The target was a toxin from Alphaproteobacteria, or possibly one domain of it. The site was a mostly helical face with a stretch of strand alongside, where hydrophobic side chains lay between acidic residues on one side and arginines on the other.

Target sequence: MIEIRFSNAAENDLAQIDTYSVSTFGNAVAADYMGGFTGAFRKLRDFPEAGRAMPALGRGIRYLSYRQHGIVYQFTGDDLLIVRIIHHAMDARRAVKQVKP

Starting nanobody (VHH): QVQLQESGGGLVQAGGSLRLSCTTSGFTESGFAISWFRQAPGEEREFVGAISLSRGTTDYADSVKGRFTISRDNAKNTFYLQMNSLKTEDTAVYYCAKGLPGGEARDPEYALYWGQGTQVTVSS

The two are predicted to dock like this:
Amino acid sequence: MIEIRFSNAAENDLAQIDTYSVSTFGNAVAADYMGGFTGAFRKLRDFPEAGRAMPALGRGIRYLSYRQHGIVYQFTGDDLLIVRIIHHAMDARRAVKQVKP
Amino acid sequence: QVQLQESGGGLVQAGGSLRLSCTTSGFTESGFAISWFRQAPGEEREFVGAISLSRGTTDYADSVKGRFTISRDNAKNTFYLQMNSLKTEDTAVYYCAKGLPGGEARDPEYALYWGQGTQVTVSS
């Protein structure tokens, strides 16, 4: 069974997204948006290769789009690591480079 | 790596109080929720309560509302479950868990990290 792990940077990304969503759109909108992330992570657990391969960012790096954000993750062997959660306009190469393995 | 460790369990008489602690190995201000679950022998894990740091909210199972309170030590990566007016049906192994924020905190399937559990036994 594949276990999803989160980098510290990805955890902080999710916290910032939730905080922004709550402050800007209220609890109900934020809960719906964050619930969709839960659905996306379940999809990746069941189908770890669902995201687009992005080998320029590193071995095993993939990208799955969710609404206004993208999930940058690494899948190697049975190891699934959520590396970053970025807004679509963000430079994924720079965001991945900031994550300490 | 994220690690969760519960402590503070033990034997207490009905009507008494206990405070459980859940210590994480890292400092996080993440949007993840910290949840408490409990499990009696032969039963499924039951939601007890949760705290969402990013939302500043708490949620409790009806069976513990008004008796249990979740809090956080701002200076440490420690979360507490204060249990008052304990009943024999509160006897269980208590687990803390870390999962995504939002309404899914009640579902143990969405917990990403679990502690090892601490036994609480309430005697009559």
């Amino acid at each position: 069974m594949i276990e999803i792990r989160f980098s510290n940077a990805a955890e902080n990304d999710l916290a910032q997204i939730d905080t922004y969503s709550v402050s800007t759109f209220g609890n109900a909108v934020a809960a719906d948006y964050m619930g969709g992330f839960t659905g996306a992570f379940r999809k990746l657990r069941d189908f770890p290769e669902a995201g687009r391969a992005m080998p320029a960012l590193g071995r095993g790096i993939r990208y799955l789009s969710y609404r206004q954000h993208g999930i940058v993750y690494q899948f190697t062997g049975d190891d699934l690591l959520i590396v970053r959660i970025i807004h679509h306009a963000m430079d994924a190469r720079r965001a991945v480079k900031q994550v300490k393995p | 790596q994220v690690q969760l460790q519960e402590s503070g369990g033990g034997l207490v008489q009905a009507g008494g109080s206990l405070r459980l602690s859940c210590t994480t190995s890292g400092f996080t201000e993440s949007g993840f929720a910290i949840s408490w679950f409990r499990q009696a022998p032969g039963e499924e894990r039951e939601f007890v309560g949760a705290i969402s740091l990013s939302r500043g909210t708490t949620d409790y199972a009806d069976s513990v509302k008004g008796r249990f309170t979740i809090s956080r030590d701002n200076a440490k990566n420690t979360f507490y479950l204060q249990m008052n007016s304990l009943k024999t049906e509160d006897t269980a192994v208590y687990y803390c868990a870390k999962g995504l924020p939002g309404g899914e905190a009640r579902d143990p399937e969405y917990a990403l990290y679990w502690g090892q559990g601490t036994q609480v036994t309430v005697s009559s």

Both chains are numbered sequentially, with no antibody numbering scheme. Every structure and effect below came from a computer prediction of the interface, and none was measured.

In the starting model, the nanobody's CDR1 set F32 against target F6, E11 and L14. In CDR2, S54 hydrogen-bonded to target D18 and R55 formed a salt bridge with it. CDR3 contributed salt bridges from K98 to target E11 and from E109 to target R45, along with packing from L100, P101, Y110 and L112. Each mutant was built on and compared with the best design up to that point, called the template.

## Mutant 1: E104H

E104H, in CDR3, was predicted to be neutral. The glutamate had only grazed target T38, and the histidine made similarly faint contact with target A31 and G35. Neither side chain was much engaged, which probably explains why removing the negative charge mattered so little. The starting design remained the template.

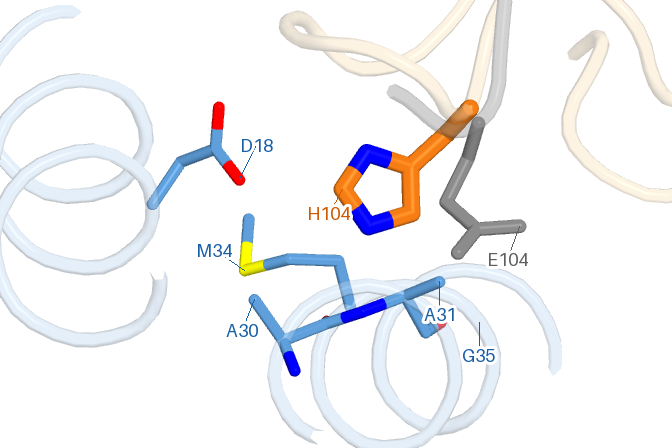
E104H with the old binder overlaid on the new pose, showing the old side chain in gray, the new one in orange, and target residues including A31, M34 and G35 in blue. These views use one predicted model apiece and draw its polar contacts as dashes; the text goes by what most predictions agree on, which may be fewer bonds.

## Mutant 2: Y110D

The CDR3 mutation Y110D was expected to enhance affinity, and this mutant became the template. The tyrosine had rested against target T38 and R42 and hydrogen-bonded to the arginine, whereas the aspartate formed a salt bridge with R42. The nanobody also shifted, so that its T28 hydrogen-bonded to target E11 and its P101 settled against target F6 and L14. A carboxylate is a natural partner for this basic part of the site, although some of the benefit may have come from the new pose.

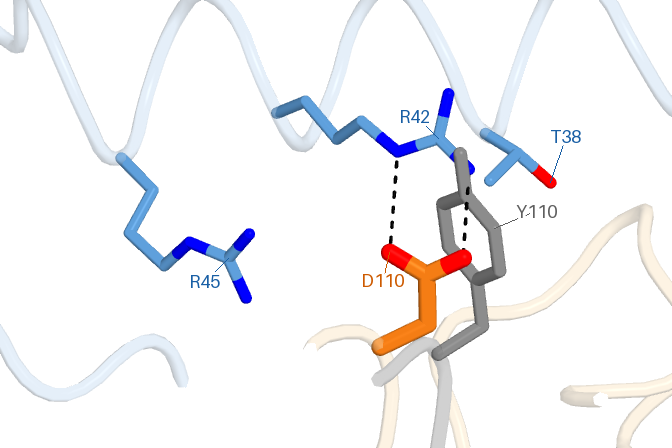
Y110D beside target T38, R42 and R45.

## Mutant 3: S30G/G31A/R106S

S30G/G31A/R106S was predicted to be deleterious and was dropped. In the template's CDR1, S30 lay against target E11 and G31 brushed target A15, while R106 in CDR3 had no consistent partner. The mutant could not be placed reliably on the toxin. Losing the serine contact or altering the loop's flexibility could have contributed, but the three mutations were not separated.

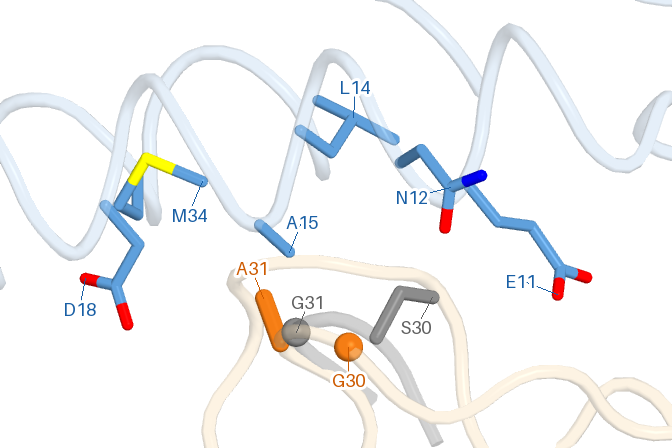
G31A and S30G with target residues including E11, L14 and A15.

## Mutant 4: K98H/G102H

A large reduction in affinity was expected for the CDR3 pair K98H/G102H, so the template stood. K98 had formed a salt bridge with target E11, which a shorter, mostly uncharged histidine would struggle to keep. G102 had sat lightly against target A31, M34, G35 and T38, where a ring might not fit. Both explanations are inferences from the template, since the mutant had no dependable pose.

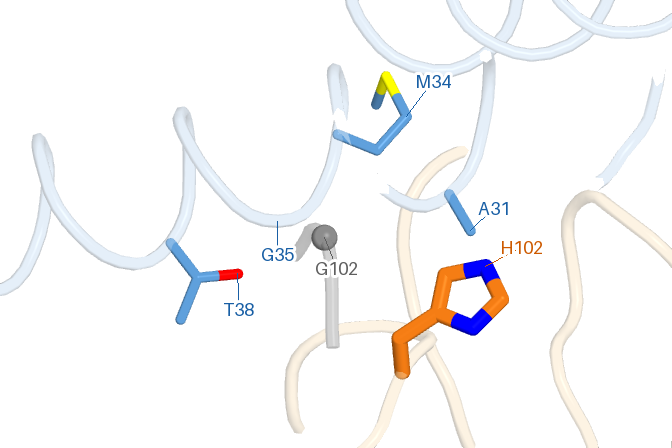
G102H overlaid on the earlier design's pose, with target A31, M34, G35 and T38.

## Mutant 5: E29S

The prediction for E29S, in CDR1, was neutral, and the template was unchanged. Neither the glutamate nor the serine held a lasting contact with the toxin. In this arrangement of the loop, the size and charge of the side chain apparently mattered little.

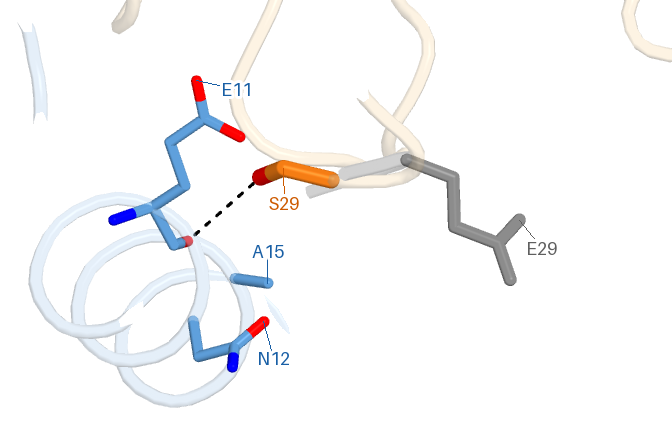
E29S shown with target E11, N12 and A15.

## Mutant 6: D110A

D110A was expected to reduce affinity, so the aspartate stayed. Alanine removed the CDR3 carboxylate that paired with target R42, and the binding orientation became uncertain. Tyrosine at this position had at least offered R42 a hydrogen bond, while a methyl group offered no polar partner. This suggested that the advantage of aspartate lay in its charge, beyond simply being smaller than tyrosine.

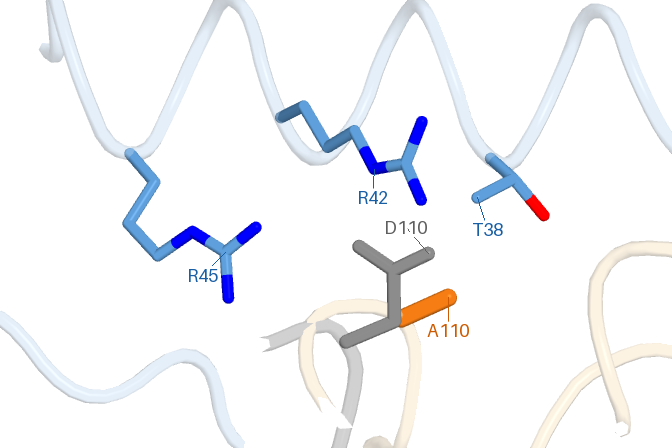
D110A with target T38, R42 and R45.

## Mutant 7: T28I/P101E

Together, T28I/P101E were predicted to be deleterious, and neither was kept. In CDR1, T28 had touched target N8 and hydrogen-bonded to E11, but isoleucine found no stable contact. In CDR3, P101 had nestled against target F6, L14 and F41, with a backbone hydrogen bond to T38. The glutamate instead ended up near target D18, where like charges probably repelled.

The nanobody moved, bringing its S30 against target A15 and into hydrogen bonds with D18 and T19. It also lost the hydrogen bonds from S54 to target D18 and from the G103 backbone to target T38.

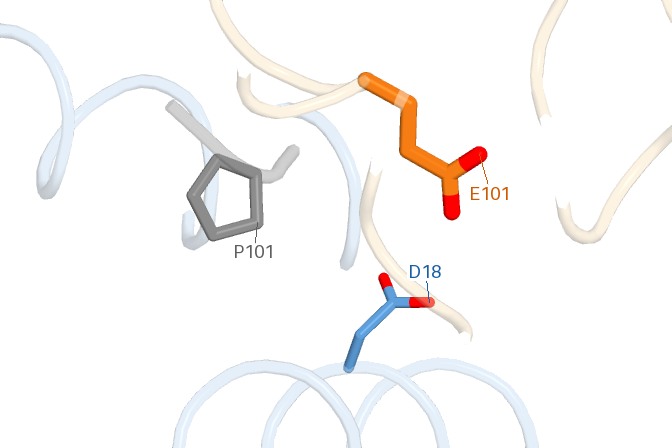
P101E and target D18, with the old binder overlaid on the new pose.

## Mutant 8: S30G/R55Y/A111G

Reduced affinity was expected for S30G/R55Y/A111G, which was set aside. In the template, R55 of CDR2 paired with target D18 and leaned on V22, S30 contacted target E11, and A111 of CDR3 had no regular contact. Tyrosine could not reproduce the salt bridge, and the added glycines may have loosened their loops. No trustworthy pose emerged to distinguish these possibilities.

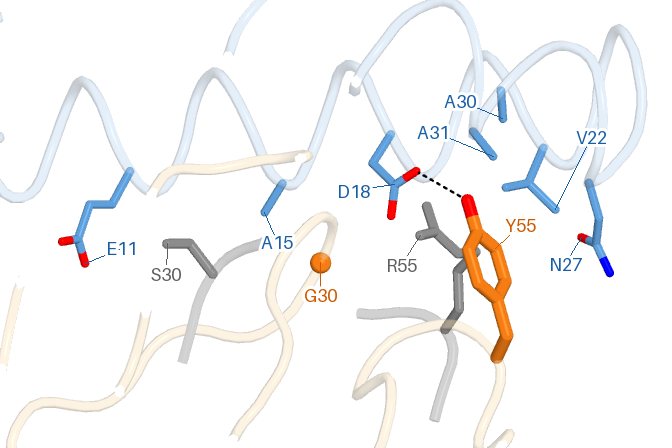
R55Y and S30G with target residues including E11, D18 and V22.

## Mutant 9: S54N/L100N

S54N/L100N was predicted to be strongly deleterious and was not carried forward. S54 in CDR2 had hydrogen-bonded to target D18, and L100 in CDR3 had covered target F6 and T38. The mutant's placement was unresolved. A polar amide is a poor substitute for leucine against an aromatic ring, making L100N a plausible cause, though it was never tested alone.

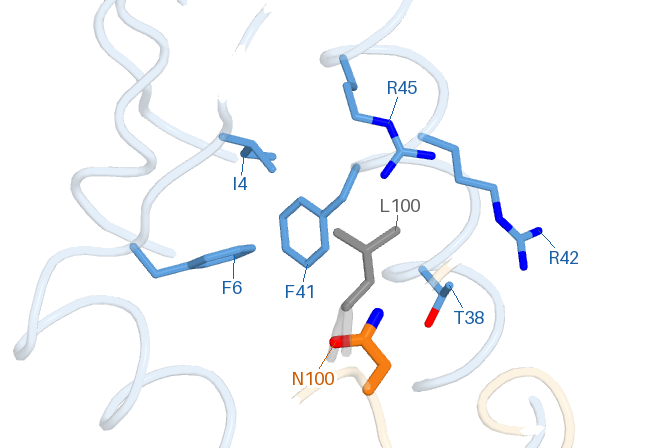
L100N overlaid on the earlier design's pose, with target residues including F6, T38, F41 and R42.

## Mutant 10: T28I

On its own, T28I was expected to reduce affinity, and the template kept its threonine. Isoleucine is also branched, but it is larger and lacks a hydroxyl. The inference was that a purely hydrophobic group did not suit the polar surroundings of target N8 and E11, which T28 had contacted. The modelled complex was too uncertain to show where the isoleucine went.

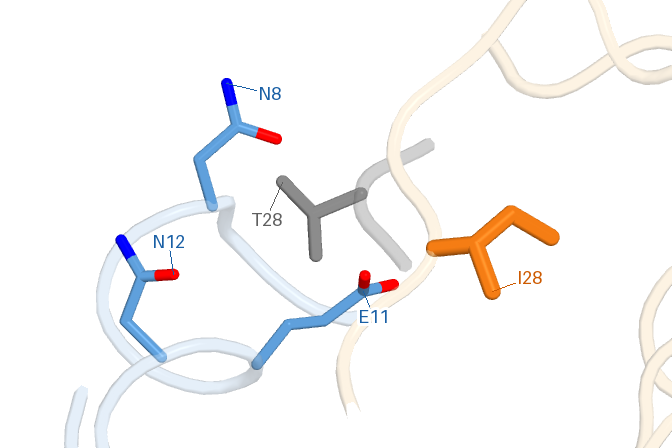
T28I with target N8, E11 and N12.

## Mutant 11: P101D

P101D was predicted to be neutral, leaving the template as it was. The aspartate made no persistent contact, giving up the proline's packing against target F6, L14 and F41 and its backbone bond to T38. In a shifted pose, nanobody S30 hydrogen-bonded to target D18 and T19, and the G31 backbone also bonded to D18. Hydrogen bonds from nanobody T28, S54 and G103 disappeared. The new CDR1 interactions may have compensated, but the contacts do not fully explain why so much rearrangement cost so little.

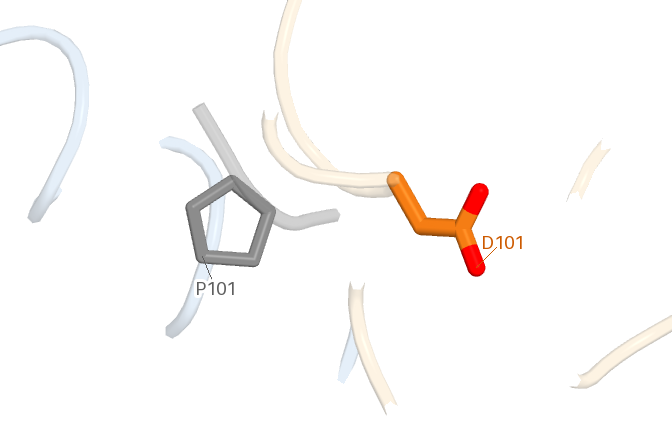
P101D with the old binder overlaid on the new pose and no target residue near enough to draw.

## Mutant 12: G31I/F32Y/A111I

G31I/F32Y/A111I was predicted to be strongly beneficial, and all three mutations entered the template. In CDR1, where glycine had only skimmed target A15, I31 packed against E11, L14 and A15. F32 had by now retained only a glancing contact with target E11, whereas Y32 both pressed against it and hydrogen-bonded to it. In CDR3, the previously unengaged position 111 gained a backbone hydrogen bond to target R45.

The added nonpolar surface and hydrogen bonds apparently outweighed the loss of the bond between nanobody S54 and target D18. Each mutation's share remained unknown.

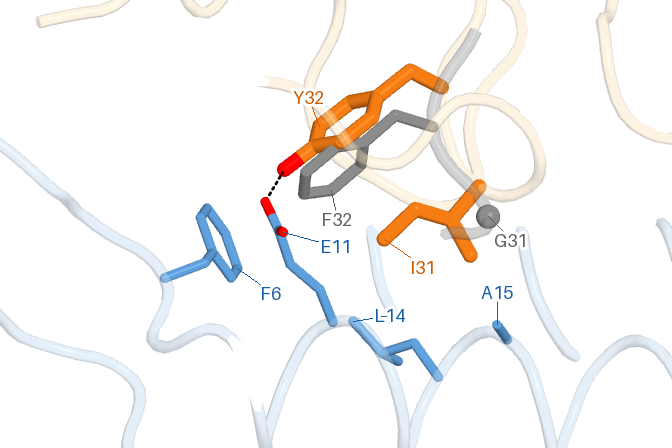
F32Y and G31I with target F6, E11, L14 and A15.

## Mutant 13: G102W

G102W was expected to reduce affinity sharply, and the glycine was retained. In the template, this CDR3 residue came close enough to the target helix to form a backbone-to-backbone hydrogen bond with G35. With tryptophan there was no convincing pose. Such a close approach probably left no room for a bulky side chain, consistent with the earlier mutant containing G102H.

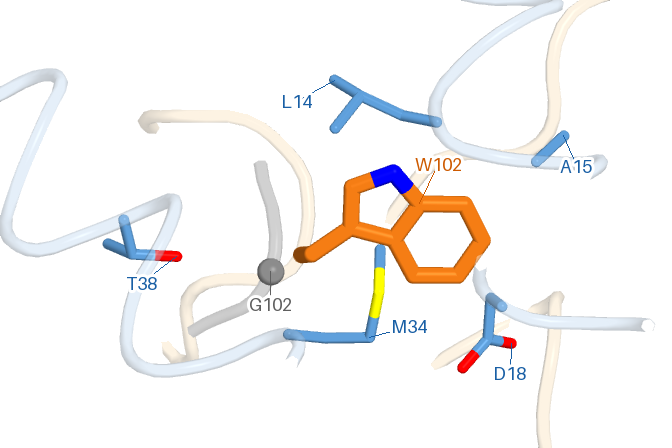
G102W with target residues including L14, D18, M34 and T38.

## Mutant 14: P101S

A strongly deleterious effect was predicted for P101S, so proline stayed. Serine hydrogen-bonded to target T38 but did not replace the ring's packing against F6, L14 and F41. The pose shifted, restoring the bond from nanobody S54 to target D18 while pulling T28 and I31 off target E11.

Lost hydrophobic packing cannot be the whole explanation, because P101D had been predicted to be neutral. That mutant was built on an earlier template, whose CDR1 may have been better able to support an alternative pose.

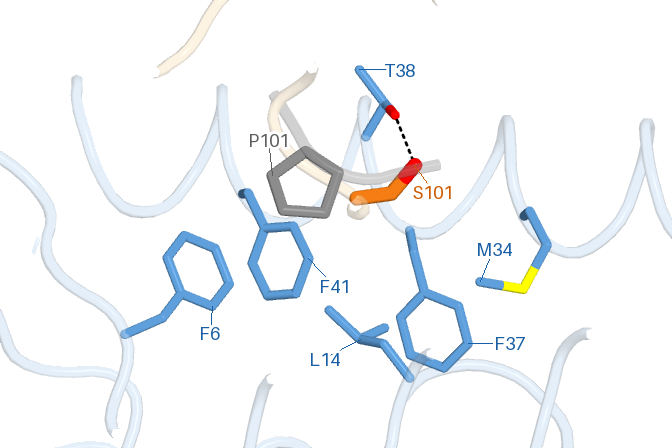
P101S with target residues including F6, L14, T38 and F41.

## Mutant 15: S30K/I31W

The CDR1 pair S30K/I31W was expected to reduce affinity and was discarded. S30 had lightly touched target A15, and lysine found no steady partner. Tryptophan kept the isoleucine's contact with target A15 but reached toward D18 and M34 in place of E11 and L14. Nanobody T28 and Y32 also stopped packing against E11, suggesting that the larger residues disturbed the loop's fit around it.

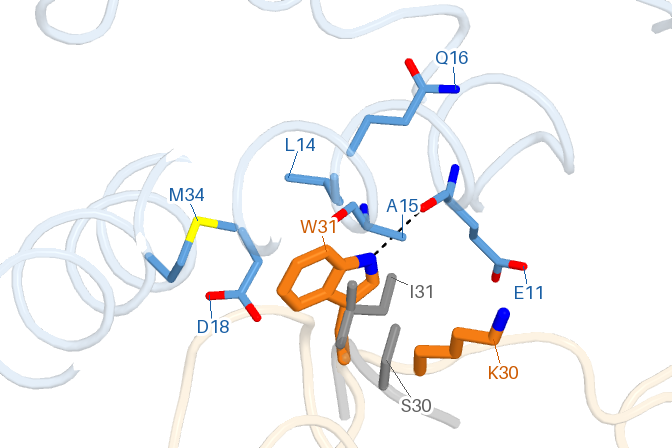
I31W and S30K with target residues including E11, A15, D18 and M34.

## Mutant 16: R55W/G103K

R55W/G103K was predicted to be highly deleterious, and the template stood. Tryptophan removed the CDR2 charge that paired with target D18. Lysine added a long side chain where the CDR3 backbone had hydrogen-bonded to target T38, possibly straining a conformation suited to glycine. Either could have been responsible, and the mutant had no reliable orientation to inspect.

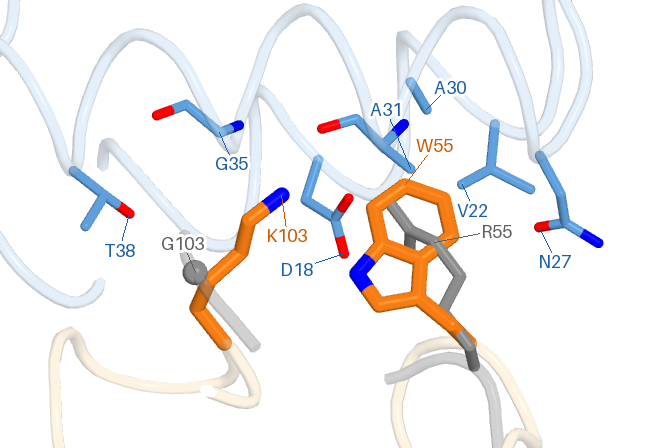
R55W and G103K overlaid on the earlier design's pose, with target residues including D18, V22, G35 and T38.

## Mutant 17: Y32I/R55W/L112F

For Y32I/R55W/L112F, affinity was expected to be greatly reduced, and none of the three was adopted. I32 lost the tyrosine's interactions with target E11, and W55 exchanged the D18 salt bridge for packing against target A31. F112 did fit against target I4, F6, F41 and R45, where leucine had made only marginal contact.

As the nanobody repositioned, T28 met target N8, S54 bonded to target D18 and K98 paired with target E11, but T28 and I31 lost their hold on E11. The gains evidently did not offset the losses, and L112F alone remained untested.

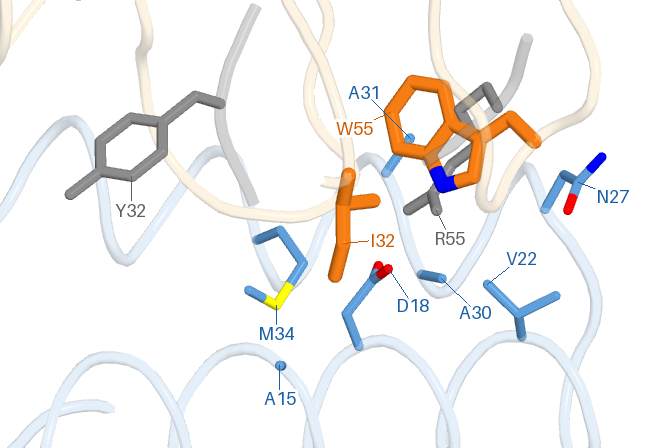
R55W and Y32I with target residues including A15, D18 and A31.

## Mutant 18: T28N/E29S

T28N/E29S, in CDR1, was predicted to be beneficial and became the template. N28 gave up the threonine's hydrogen bond and packing with target E11, while S29 came to rest against E11, which E29 had not steadily contacted. Nanobody L112 also gained packing against target I4.

Removing a negative charge may have let position 29 approach the acidic E11. However, E29S alone had been predicted to be neutral on an earlier template, so any such benefit probably depended on N28 or on the intervening mutations.

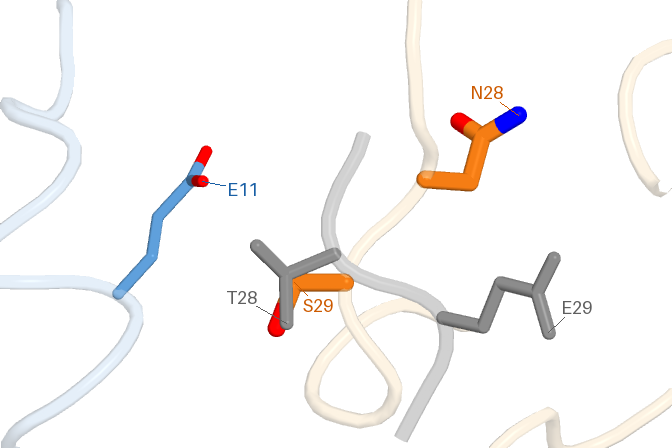
T28N and E29S with target E11.

## The resulting design

The best design overall was mutant 18, which carried T28N/E29S/G31I/F32Y/Y110D/A111I relative to the start. These mutations together were expected to enhance affinity greatly, and the interface was modelled with confidence.

Final sequence: QVQLQESGGGLVQAGGSLRLSCTTSGFNSSIYAISWFRQAPGEEREFVGAISLSRGTTDYADSVKGRFTISRDNAKNTFYLQMNSLKTEDTAVYYCAKGLPGGEARDPEDILYWGQGTQVTVSS

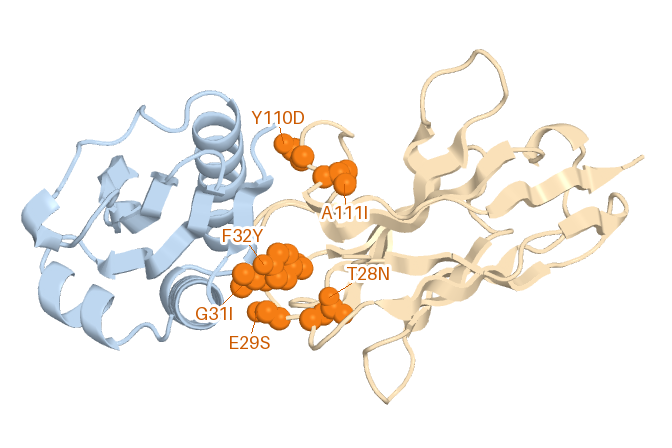
The whole final complex, with the target in pale blue, the nanobody in pale orange and the side chains that differ from the start as orange spheres.

The predictions favored a hydrophobic center flanked by complementary charges. Nanobody L100, P101 and L112 together covered target I4, F6, L14 and F41, while glycines at 102 and 103 let the backbone bond to target G35 and T38. On the basic side, an aspartate at 110 paired with target R42, and the backbones of E109 and I111 engaged target R45. On the acidic side, the preferred designs kept an arginine at 55 for target D18 and surrounded target E11 with a small polar residue at 29, a medium aliphatic one at 31 and a hydrogen-bonding aromatic at 32.

The single mutations argued against tryptophan at nanobody position 102, alanine at 110, isoleucine at 28 and, with I31 and Y32 in place, serine at 101. With less certainty, because the evidence came from combinations, the predictions also disfavored aromatics at 55, a polar residue at 100 and very large side chains at 31 or 103.